# Designing a minibinder against archaeal ribosomal protein uL14

A tryptophan sits on an exposed beta strand of the target, its broad indole ring surrounded by a mix of nonpolar and charged side chains. That target is archaeal uL14, a protein of the large ribosomal subunit, and the binder is a 66-residue miniprotein. All structures and binding outcomes described here come from computation rather than measurement.

Target sequence: MAKKARKGGHIMKGFPSRSLPKNSFVKVVDNSGAKEIKIIAVKGHVTTKKRMPAARVGDMVWGSITAGDVKIKGTVLNGVVVRAKKEYRRANGWHVQFESNGIILINADGTPKGTIIKGPVAREAIEFFPEIGKIAKSVV

Starting binder: QYRNLDITIYPDYDPDDEDNPDEDERRVRRVRLDVLDLDSGVRYRLRPRNVTMRQVRRMVERLRRQ

Predicted starting complex, target first:
């Protein structure tokens, strides 16, 4: 891809900050039947210096469903962060901030469990998990 | 599709270009777009930098036409 008509110097390094720590509770914003998930682990995020693992937009998390349909509550499932309250910078120099956090559930193969995502989805989540784009109605 | 969005635009014009009579080509060092997605109730904010007002209008148009 041609470099976006212009290059920002270190723009790529502002991509996104990690703001959803392990043990936080996040709303599930798809129609999978889950309403809330507790983050147990962030896939691929290993720390070695007394830092709490934390997820960012586009990360996969492993979490326990803490609210939702009886069949799904209490289960441990994979999710992807699709929006976050912490402002972050994109490669083009823009900053993005959502007023709420949101996670959707995915299967092990990266496909979404639900068929609809409620509200806006950060573009980064679709870049890392393209199948999410099929059910995203609003991409920011 | 046309998104039901309430968008407010707060431009911070480039001081070297703030008197440009062509509003669409007027440069903005920073702009804040406050967006309320009226269907979901979710708010978000975009802060483009070093853009023209034409580019800002195209961004708004793209958000609405998803």
């Amino acid at each position: 891809m041609a470099k976006k008509a212009r290059k920002g110097g270190h723009i790529m390094k502002g991509f996104p900050s990690r703001s959803l720590p392990k043990n936080s509770f996040v709303k599930v914003v798809d129609n999978s039947g889950a309403k809330e998930i507790k983050i147990i682990a962030v896939k691929g995020h290993v720390t070695t210096k007394k830092r709490m693992p934390a997820a960012r937009v586009g990360d996969m998390v492993w979490g326990s469903i803490t609210a939702g349909d009886v069949k799904i509550k209490g289960t441990v499932l994979n999710g992807v962060v699709v929006r976050a309250k912490k402002e972050y910078r994109r490669a083009n120099g823009w900053h993005v901030q959502f007023e709420s956090n949101g996670i959707i559930l995915i299967n092990a193969d990266g496909t979404p469990k639900g068929t609809i995502i409620k509200g806006p989805v950060a573009r980064e989540a679709i870049e890392f998990f393209p199948e999410i784009g099929k059910i995203a109605k609003s991409v920011v | 599709q046309y998104r039901n969005l309430d968008i407010t635009i707060y431009p911070d014009y480039d001081p070297d270009d703030e008197d440009n009579p062509d509003e669409d080509e007027r440069r903005v060092r920073r702009v804040r777009l406050d967006v309320l997605d009226l269907d979901s109730g979710v708010r978000y904010r975009l802060r483009p930098r070093n853009v023209t007002m034409r580019q800002v209008r195209r961004m708004v148009e793209r958000l609405r036409r998803q």

The binder's third strand initially pairs with the target's strand, with binder Arg43, Arg45 and Arg47 making backbone hydrogen bonds to target Glu99, Gln97 and His95, respectively. The tryptophan, target Trp94, lies at one end of this pairing. Each variant is built from and compared with the parent sequence, meaning the best design up to that point.

## Variant 1: tyrosine in place of Val42, lysine in place of Tyr44

Both positions are on the binder's third strand. Val42 rests against target Arg83 and Pro120, while Tyr44 lies against target Phe98, Pro120 and Val140. The pair is predicted to diminish binding severely, and the parent sequence stays.

The variant cannot be placed reliably on the target, so it has no new contacts to read. Lysine plausibly puts a charge into a nonpolar patch, and tyrosine may be too bulky for position 42, but either could be responsible.

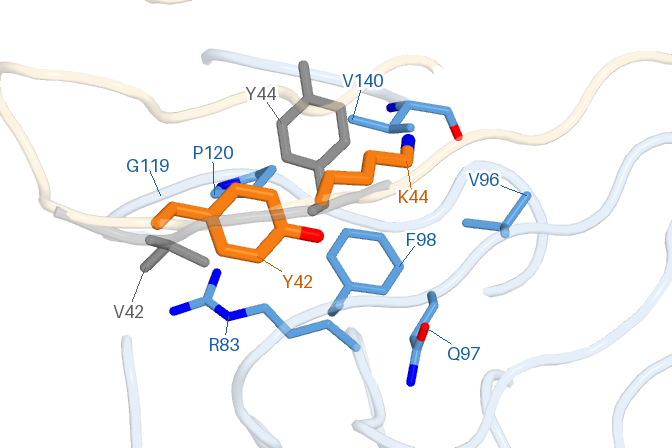
Tyrosine in place of Val42 and lysine in place of Tyr44, laid onto the earlier pose, with old side chains in gray, new ones in orange, and target residues including Arg83, Phe98, Pro120 and Val140 in blue. Dashes in these pictures mark polar contacts in a single prediction; the description keeps to bonds found in a majority of the models.

## Variant 2: isoleucine in place of Val42, proline in place of Arg49

Binder Val42 contacts target Arg83 and Pro120, and Arg49, at the other end of the strand, only grazes target Gly93 and Trp94. The result is a predicted gain, and both substitutions enter the parent sequence.

Ile42 keeps the Pro120 contact, and Pro49 settles against Gly93 and Trp94. Meanwhile, binder Arg43 loses its salt bridge to target Glu99, Arg45 a side-chain hydrogen bond with target Gln97, and Leu46 its contact with target Val140. A closer fit at the tryptophan may outweigh these losses, though this variant cannot separate the two substitutions.

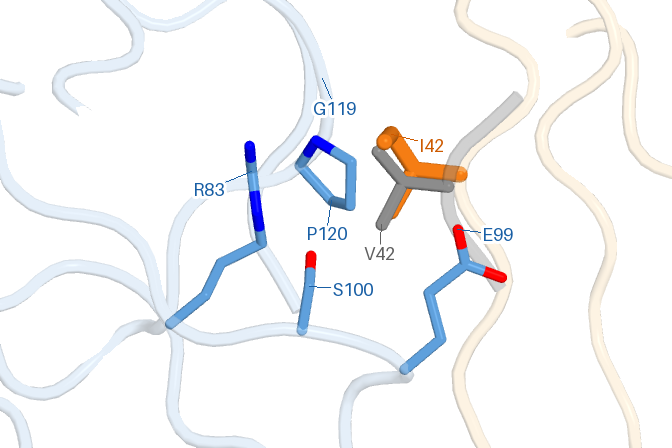
Isoleucine in place of Val42, with target Arg83, Glu99 and Pro120.

## Variant 3: leucine in place of Arg47

Arg47, on the binder's third strand, forms a salt bridge with target Glu87 and both touches and pairs backbones with target His95. Leucine is predicted to be harmful and is not kept.

Leu47 preserves the His95 interactions but has no charge to offer Glu87. The missing salt bridge is the likeliest cause.

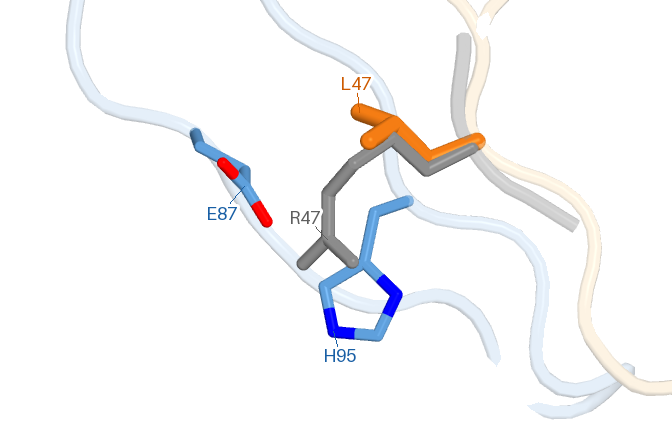
Leucine in place of Arg47, with target Glu87 and His95.

## Variant 4: arginine in place of Pro49

Binder Pro49 lies against target Gly93 and Trp94, and this substitution restores the original residue while leaving Ile42. It brings a predicted loss, so proline stays.

Arg49 again only brushes those residues, and binder Leu46 shifts from target Trp94 back to Val140. This isolates a benefit of proline over arginine, perhaps because a long, charged chain sits less well beside the tryptophan than a nonpolar ring does.

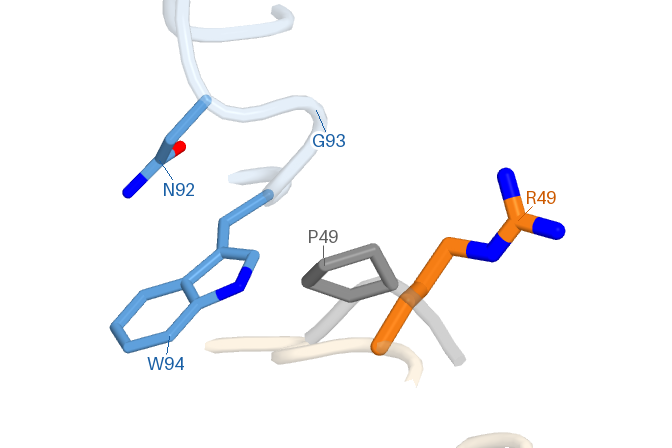
Arginine in place of Pro49, with target Asn92, Gly93 and Trp94.

## Variant 5: glutamate in place of Met59

Met59 reaches from the binder's helix to touch target Trp94. Glutamate is predicted to boost binding and joins the parent sequence.

Glu59 still touches the tryptophan and adds a salt bridge with target Arg123. It probably suits this boundary between nonpolar and basic surface because its methylene groups can lie on the ring while its carboxylate meets the arginine.

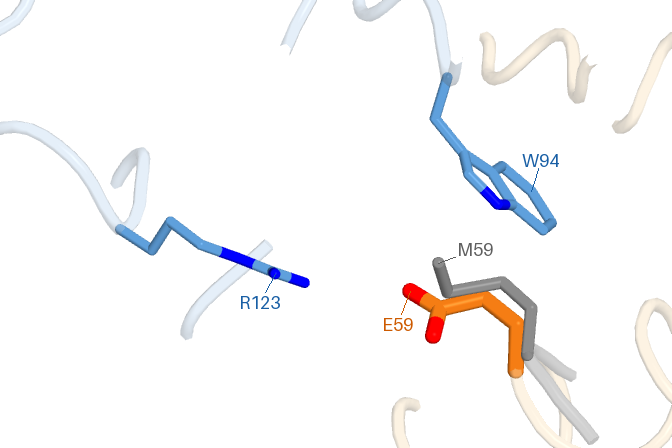
Glutamate in place of Met59, with target Trp94 and Arg123.

## Variant 6: glutamine in place of Gly41

Gly41, early in the binder's third strand, has only glancing contact with target Glu99. Predicted binding is essentially unchanged, and the parent sequence keeps glycine.

Gln41 engages Glu99 no more closely. Binder Ile42 does pick up a contact with that glutamate, apparently to little effect.

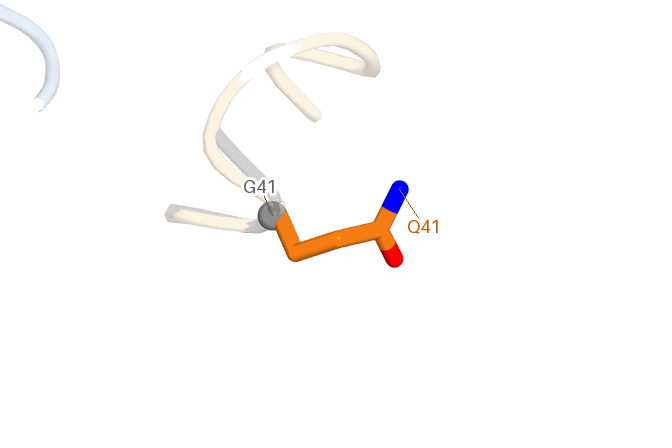
Glutamine in place of Gly41, with no target residue close enough to draw.

## Variant 7: arginine in place of Pro48

Pro48, on the binder's third strand, sits against target Trp94. Arginine here is predicted to be advantageous and is carried forward.

Arg48 contacts target Gly93 as well as Trp94, and Val31 and Leu33 of the binder's second strand now reach the tryptophan too. In exchange, binder Pro49 draws back from Gly93 and Trp94, Arg47 stops leaning on target His95, and binder Arg62 approaches the similarly charged target Arg90. Removing one of two consecutive prolines may free the backbone to fit more of the sheet around the indole, so the benefit need not come from arginine's side chain.

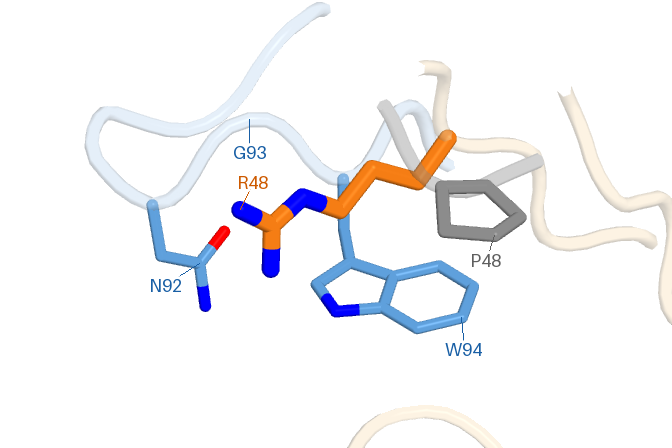
Arginine in place of Pro48, with the old binder laid onto the new pose beside target Asn92, Gly93 and Trp94.

## Variant 8: phenylalanine in place of Leu63

Leu63, late in the binder's helix, touches Val140 at the target's C terminus. The substitution is predicted to be damaging, and leucine is retained.

Phe63 still meets Val140, but binder Arg3 loses its hydrogen bond to the backbone of target Lys137. One possibility is that the larger, stiffer ring disturbs the fit along the target's tail.

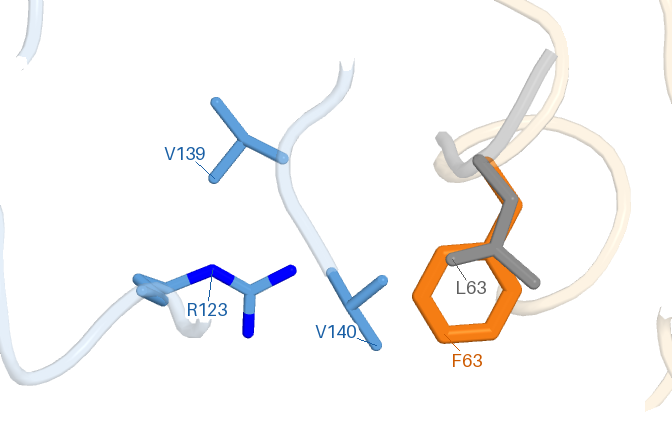
Phenylalanine in place of Leu63, with target Arg123, Val139 and Val140.

## Variant 9: valine in place of Pro11

Pro11 belongs to the binder's first strand and has no lasting contact with the target. Valine is predicted to be harmless, but without a gain it is not adopted.

Val11 also stays out of the interface, which probably explains why a residue better suited to strands makes no difference.

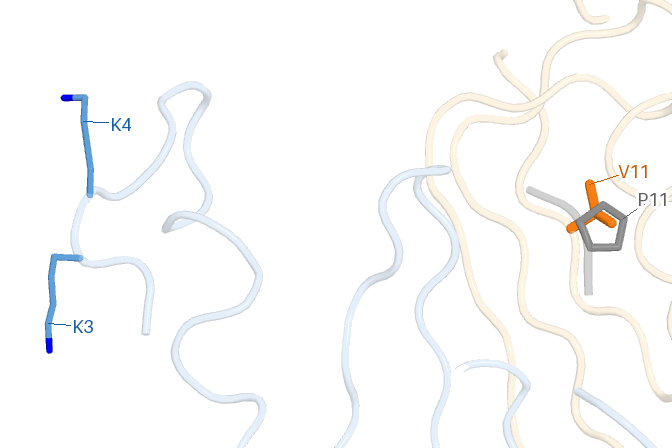
Valine in place of Pro11, with target Lys3 and Lys4.

## Variant 10: lysine in place of Arg32

On the binder's second strand, Arg32 does not consistently touch the target. The exchange is predicted to be neutral, leaving the parent sequence as it is.

Lys32 keeps the charge and likewise finds no partner. Side chains alternate faces along a strand, so with binder Val31 and Leu33 facing target Trp94, this one presumably points away.

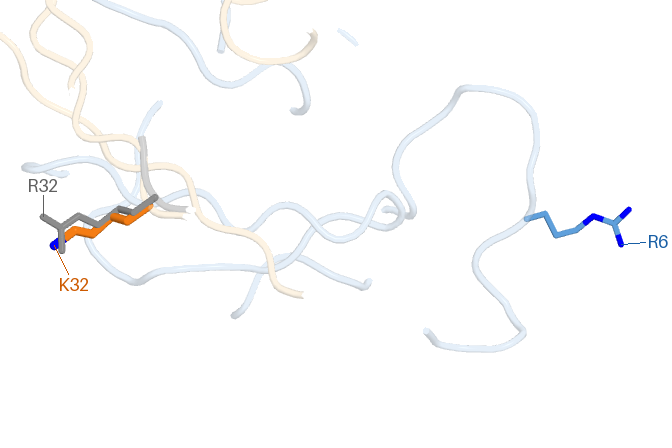
Lysine in place of Arg32, with target Arg6.

## Variant 11: glycine in place of Arg48

Binder Arg48 lies along target Gly93 and Trp94, and glycine removes that side chain entirely. This is predicted to be tolerated, with no clear change, so arginine remains.

Gly48 only skims Trp94, while binder Pro49 moves back onto Gly93 and Trp94. The neighbor may be compensating, and the result suggests that the earlier predicted gain at position 48 owes more to losing proline than to adding arginine.

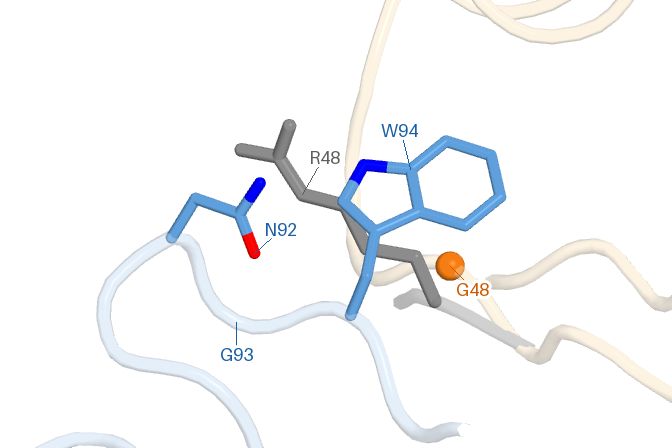
Glycine in place of Arg48, with target Asn92, Gly93 and Trp94.

## Variant 12: leucine in place of Arg30

Arg30, on the binder's second strand, has no stable partner on the target. Neither a gain nor a loss is predicted for leucine, and it is set aside.

Leu30 makes no persistent contact either, so its added nonpolar surface seems to have nothing on the target to bury against.

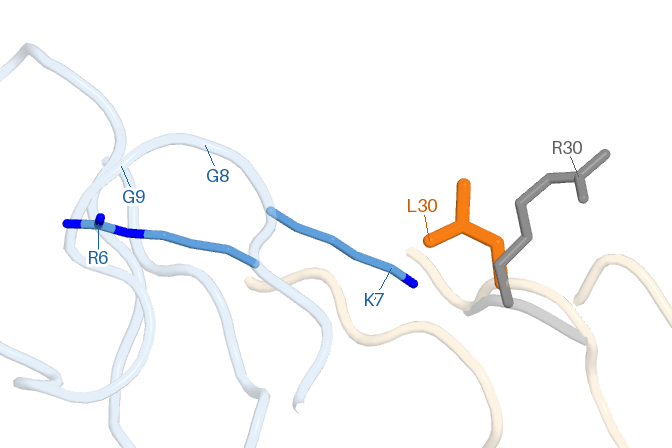
Leucine in place of Arg30, with target Arg6, Lys7, Gly8 and Gly9.

## Variant 13: glutamate in place of Ile9

Ile9 sits on the binder's first strand, outside the interface. Predicted binding holds about level with glutamate, and the parent sequence stands.

Although the target's basic N terminus is in the vicinity, Glu9 forms no lasting salt bridge. That segment may be too mobile to provide one.

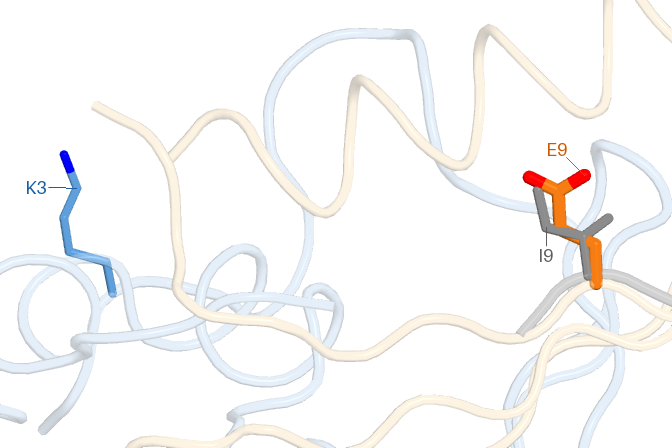
Glutamate in place of Ile9, with target Lys3.

## Variant 14: glutamine in place of Arg30

This time binder Arg30, which lacks a regular target contact, gives way to a neutral polar residue. The substitution is predicted to be harmless but no improvement, and is not kept.

Gln30 remains unengaged, though binder Arg47 regains its close contact with target His95. Charged, nonpolar and polar residues all fare alike, suggesting that position 30 contributes little.

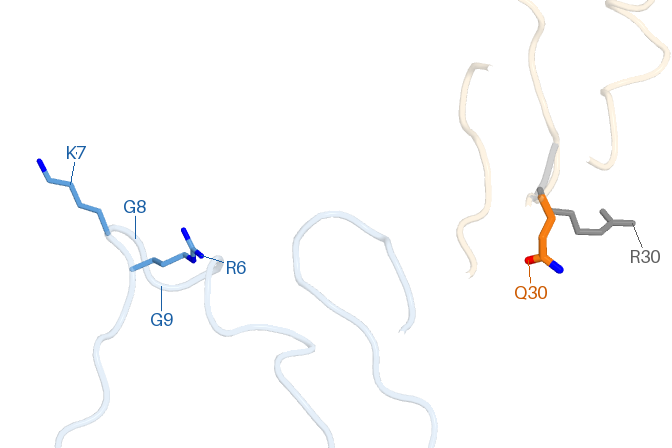
Glutamine in place of Arg30, with target Arg6 through Gly9.

## Variant 15: glycine in place of Ile9

Glycine strips the side chain from binder Ile9, which has no sustained contact with the target. The predicted effect is negligible, and isoleucine stays.

Gly9 is equally uninvolved, consistent with a position the target does not sense. Glycine often destabilizes strands, however, and a neutral binding prediction does not establish that folding is unaffected.

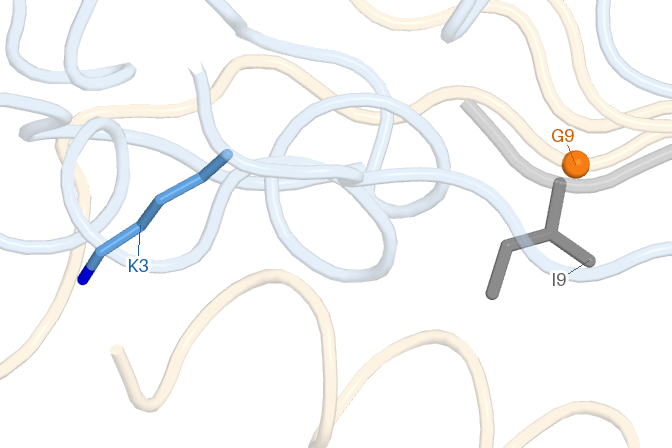
Glycine in place of Ile9, with target Lys3.

## Variant 16: valine in place of Arg32, proline in place of Arg48

Binder Arg32 has no fixed target partner, whereas Arg48 rests on target Gly93 and Trp94. Together the substitutions are predicted to diminish binding, and both are dropped.

Val32 stays clear of the interface, and Pro48 touches Trp94. The rearrangement of variant 7 reverses: binder Val31 and Leu33 leave the tryptophan, Pro49 and Arg47 recover their earlier contacts, and Arg62 moves away from target Arg90. That makes proline the likely cause, although valine is not tested alone.

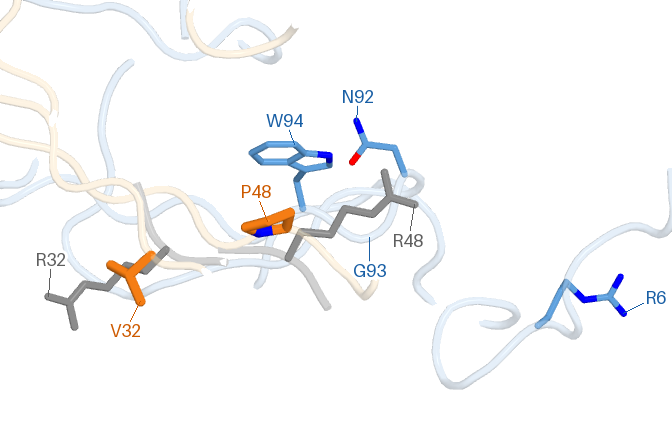
Proline in place of Arg48 and valine in place of Arg32, with target Arg6, Asn92, Gly93 and Trp94.

## Variant 17: threonine in place of Ile42

Ile42, on the binder's third strand, leans on target Pro120. Threonine is predicted to be tolerated without any advantage, so the parent sequence is unchanged.

Thr42 holds the same contact. Both residues branch at the beta carbon, so a compact, strand-friendly shape may matter more here than being fully nonpolar.

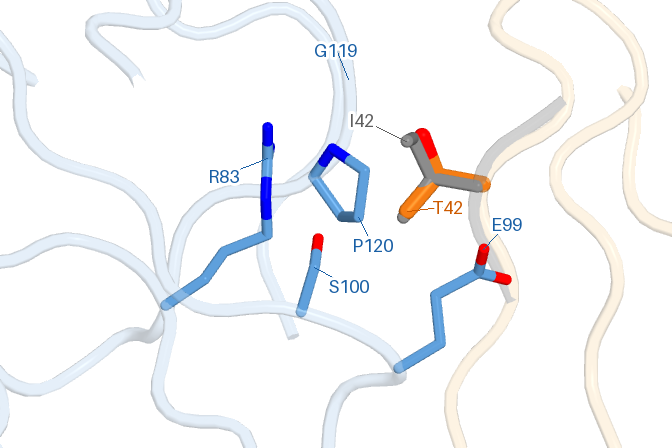
Threonine in place of Ile42, with target Arg83, Glu99 and Pro120.

## Variant 18: tryptophan in place of Pro49

With arginine beside it at position 48, binder Pro49 only brushes target Gly93 and His95. Tryptophan leaves predicted binding about where it is and is not adopted.

Trp49 lies against His95, and binder Arg48 gains a hydrogen bond to the backbone of target Asn92. The contacts do not explain why these additions bring no benefit, but the position evidently has room for a large, uncharged ring.

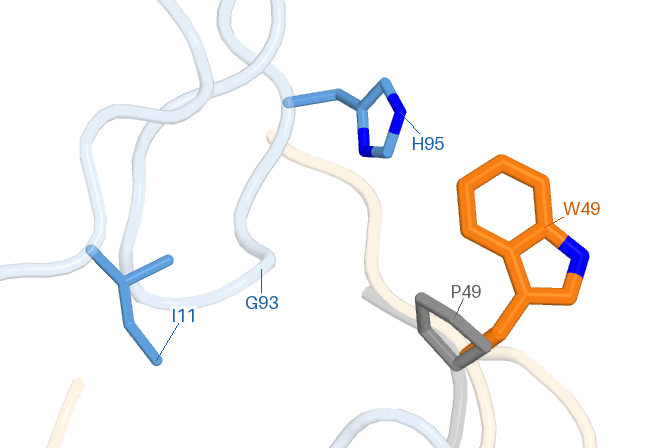
Tryptophan in place of Pro49, with target Ile11, Gly93 and His95.

## Variant 19: methionine in place of Gln55

Gln55, on the binder's helix, is at the fringe of target Trp94. No appreciable change in binding is predicted, and glutamine is retained.

Met55 touches the ring just as lightly, so the position is probably too peripheral to profit from a more hydrophobic side chain.

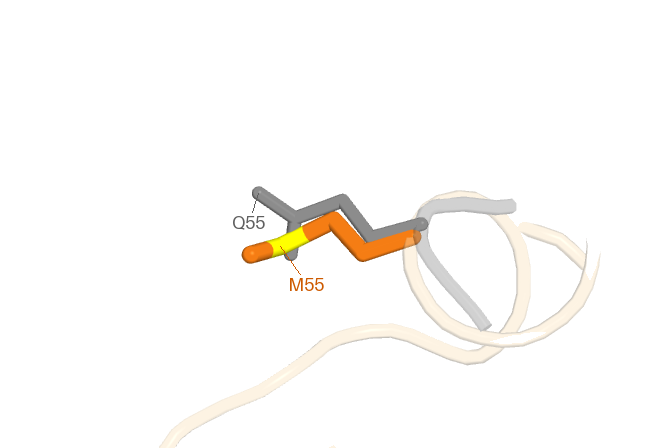
Methionine in place of Gln55, with no target residue near enough to draw.

## The final design and what this target wants

The best design overall is variant 7, with a large predicted gain over the start and a confidently modelled interface. It carries isoleucine in place of Val42, arginine in place of Pro48, proline in place of Arg49 and glutamate in place of Met59.

Final binder: QYRNLDITIYPDYDPDDEDNPDEDERRVRRVRLDVLDLDSGIRYRLRRPNVTMRQVRREVERLRRQ

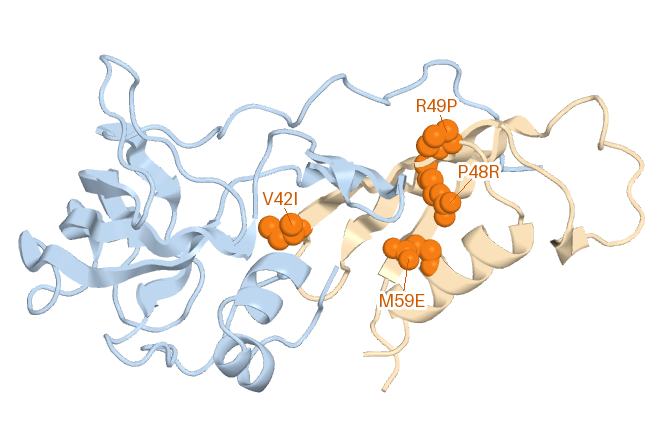
The whole final complex, with the target in pale blue, the binder in pale orange and the side chains that differ from the start as orange spheres.

The predictions favor a binder that pairs its strand with target His95, Gln97 and Glu99 through positions 47, 45 and 43, and surrounds target Trp94 using positions 31, 33, 46, 48 and 59. Aliphatic residues fill the first three of those tryptophan-facing positions, though no alternatives are tested. Position 48 does well with arginine or glycine and worse with proline. At position 49, proline is preferred to arginine, and tryptophan matches proline in the final background.

They also favor matching charges at the rim: arginine at binder position 47 for target Glu87, and glutamate at 59 near target Arg123. The latter salt bridge appears when glutamate is introduced but is absent from the final model, so general charge complementarity is the safer lesson. Binder Arg62 remains close to target Arg90 and Arg123, a possible repulsion that is untested.

Around target Phe98, Pro120 and Val140, the favored arrangement is tyrosine at binder position 44, a compact branched residue at 42 and leucine at 63, with binder Arg3 and Gln66 hydrogen bonding to the backbone of the target's tail. Positions 9, 11, 30, 32, 41 and 55 show little response to the single substitutions tried. The predictions argue against proline at 48, arginine at 49, leucine at 47, phenylalanine at 63 and, most strongly, tyrosine at 42 combined with lysine at 44.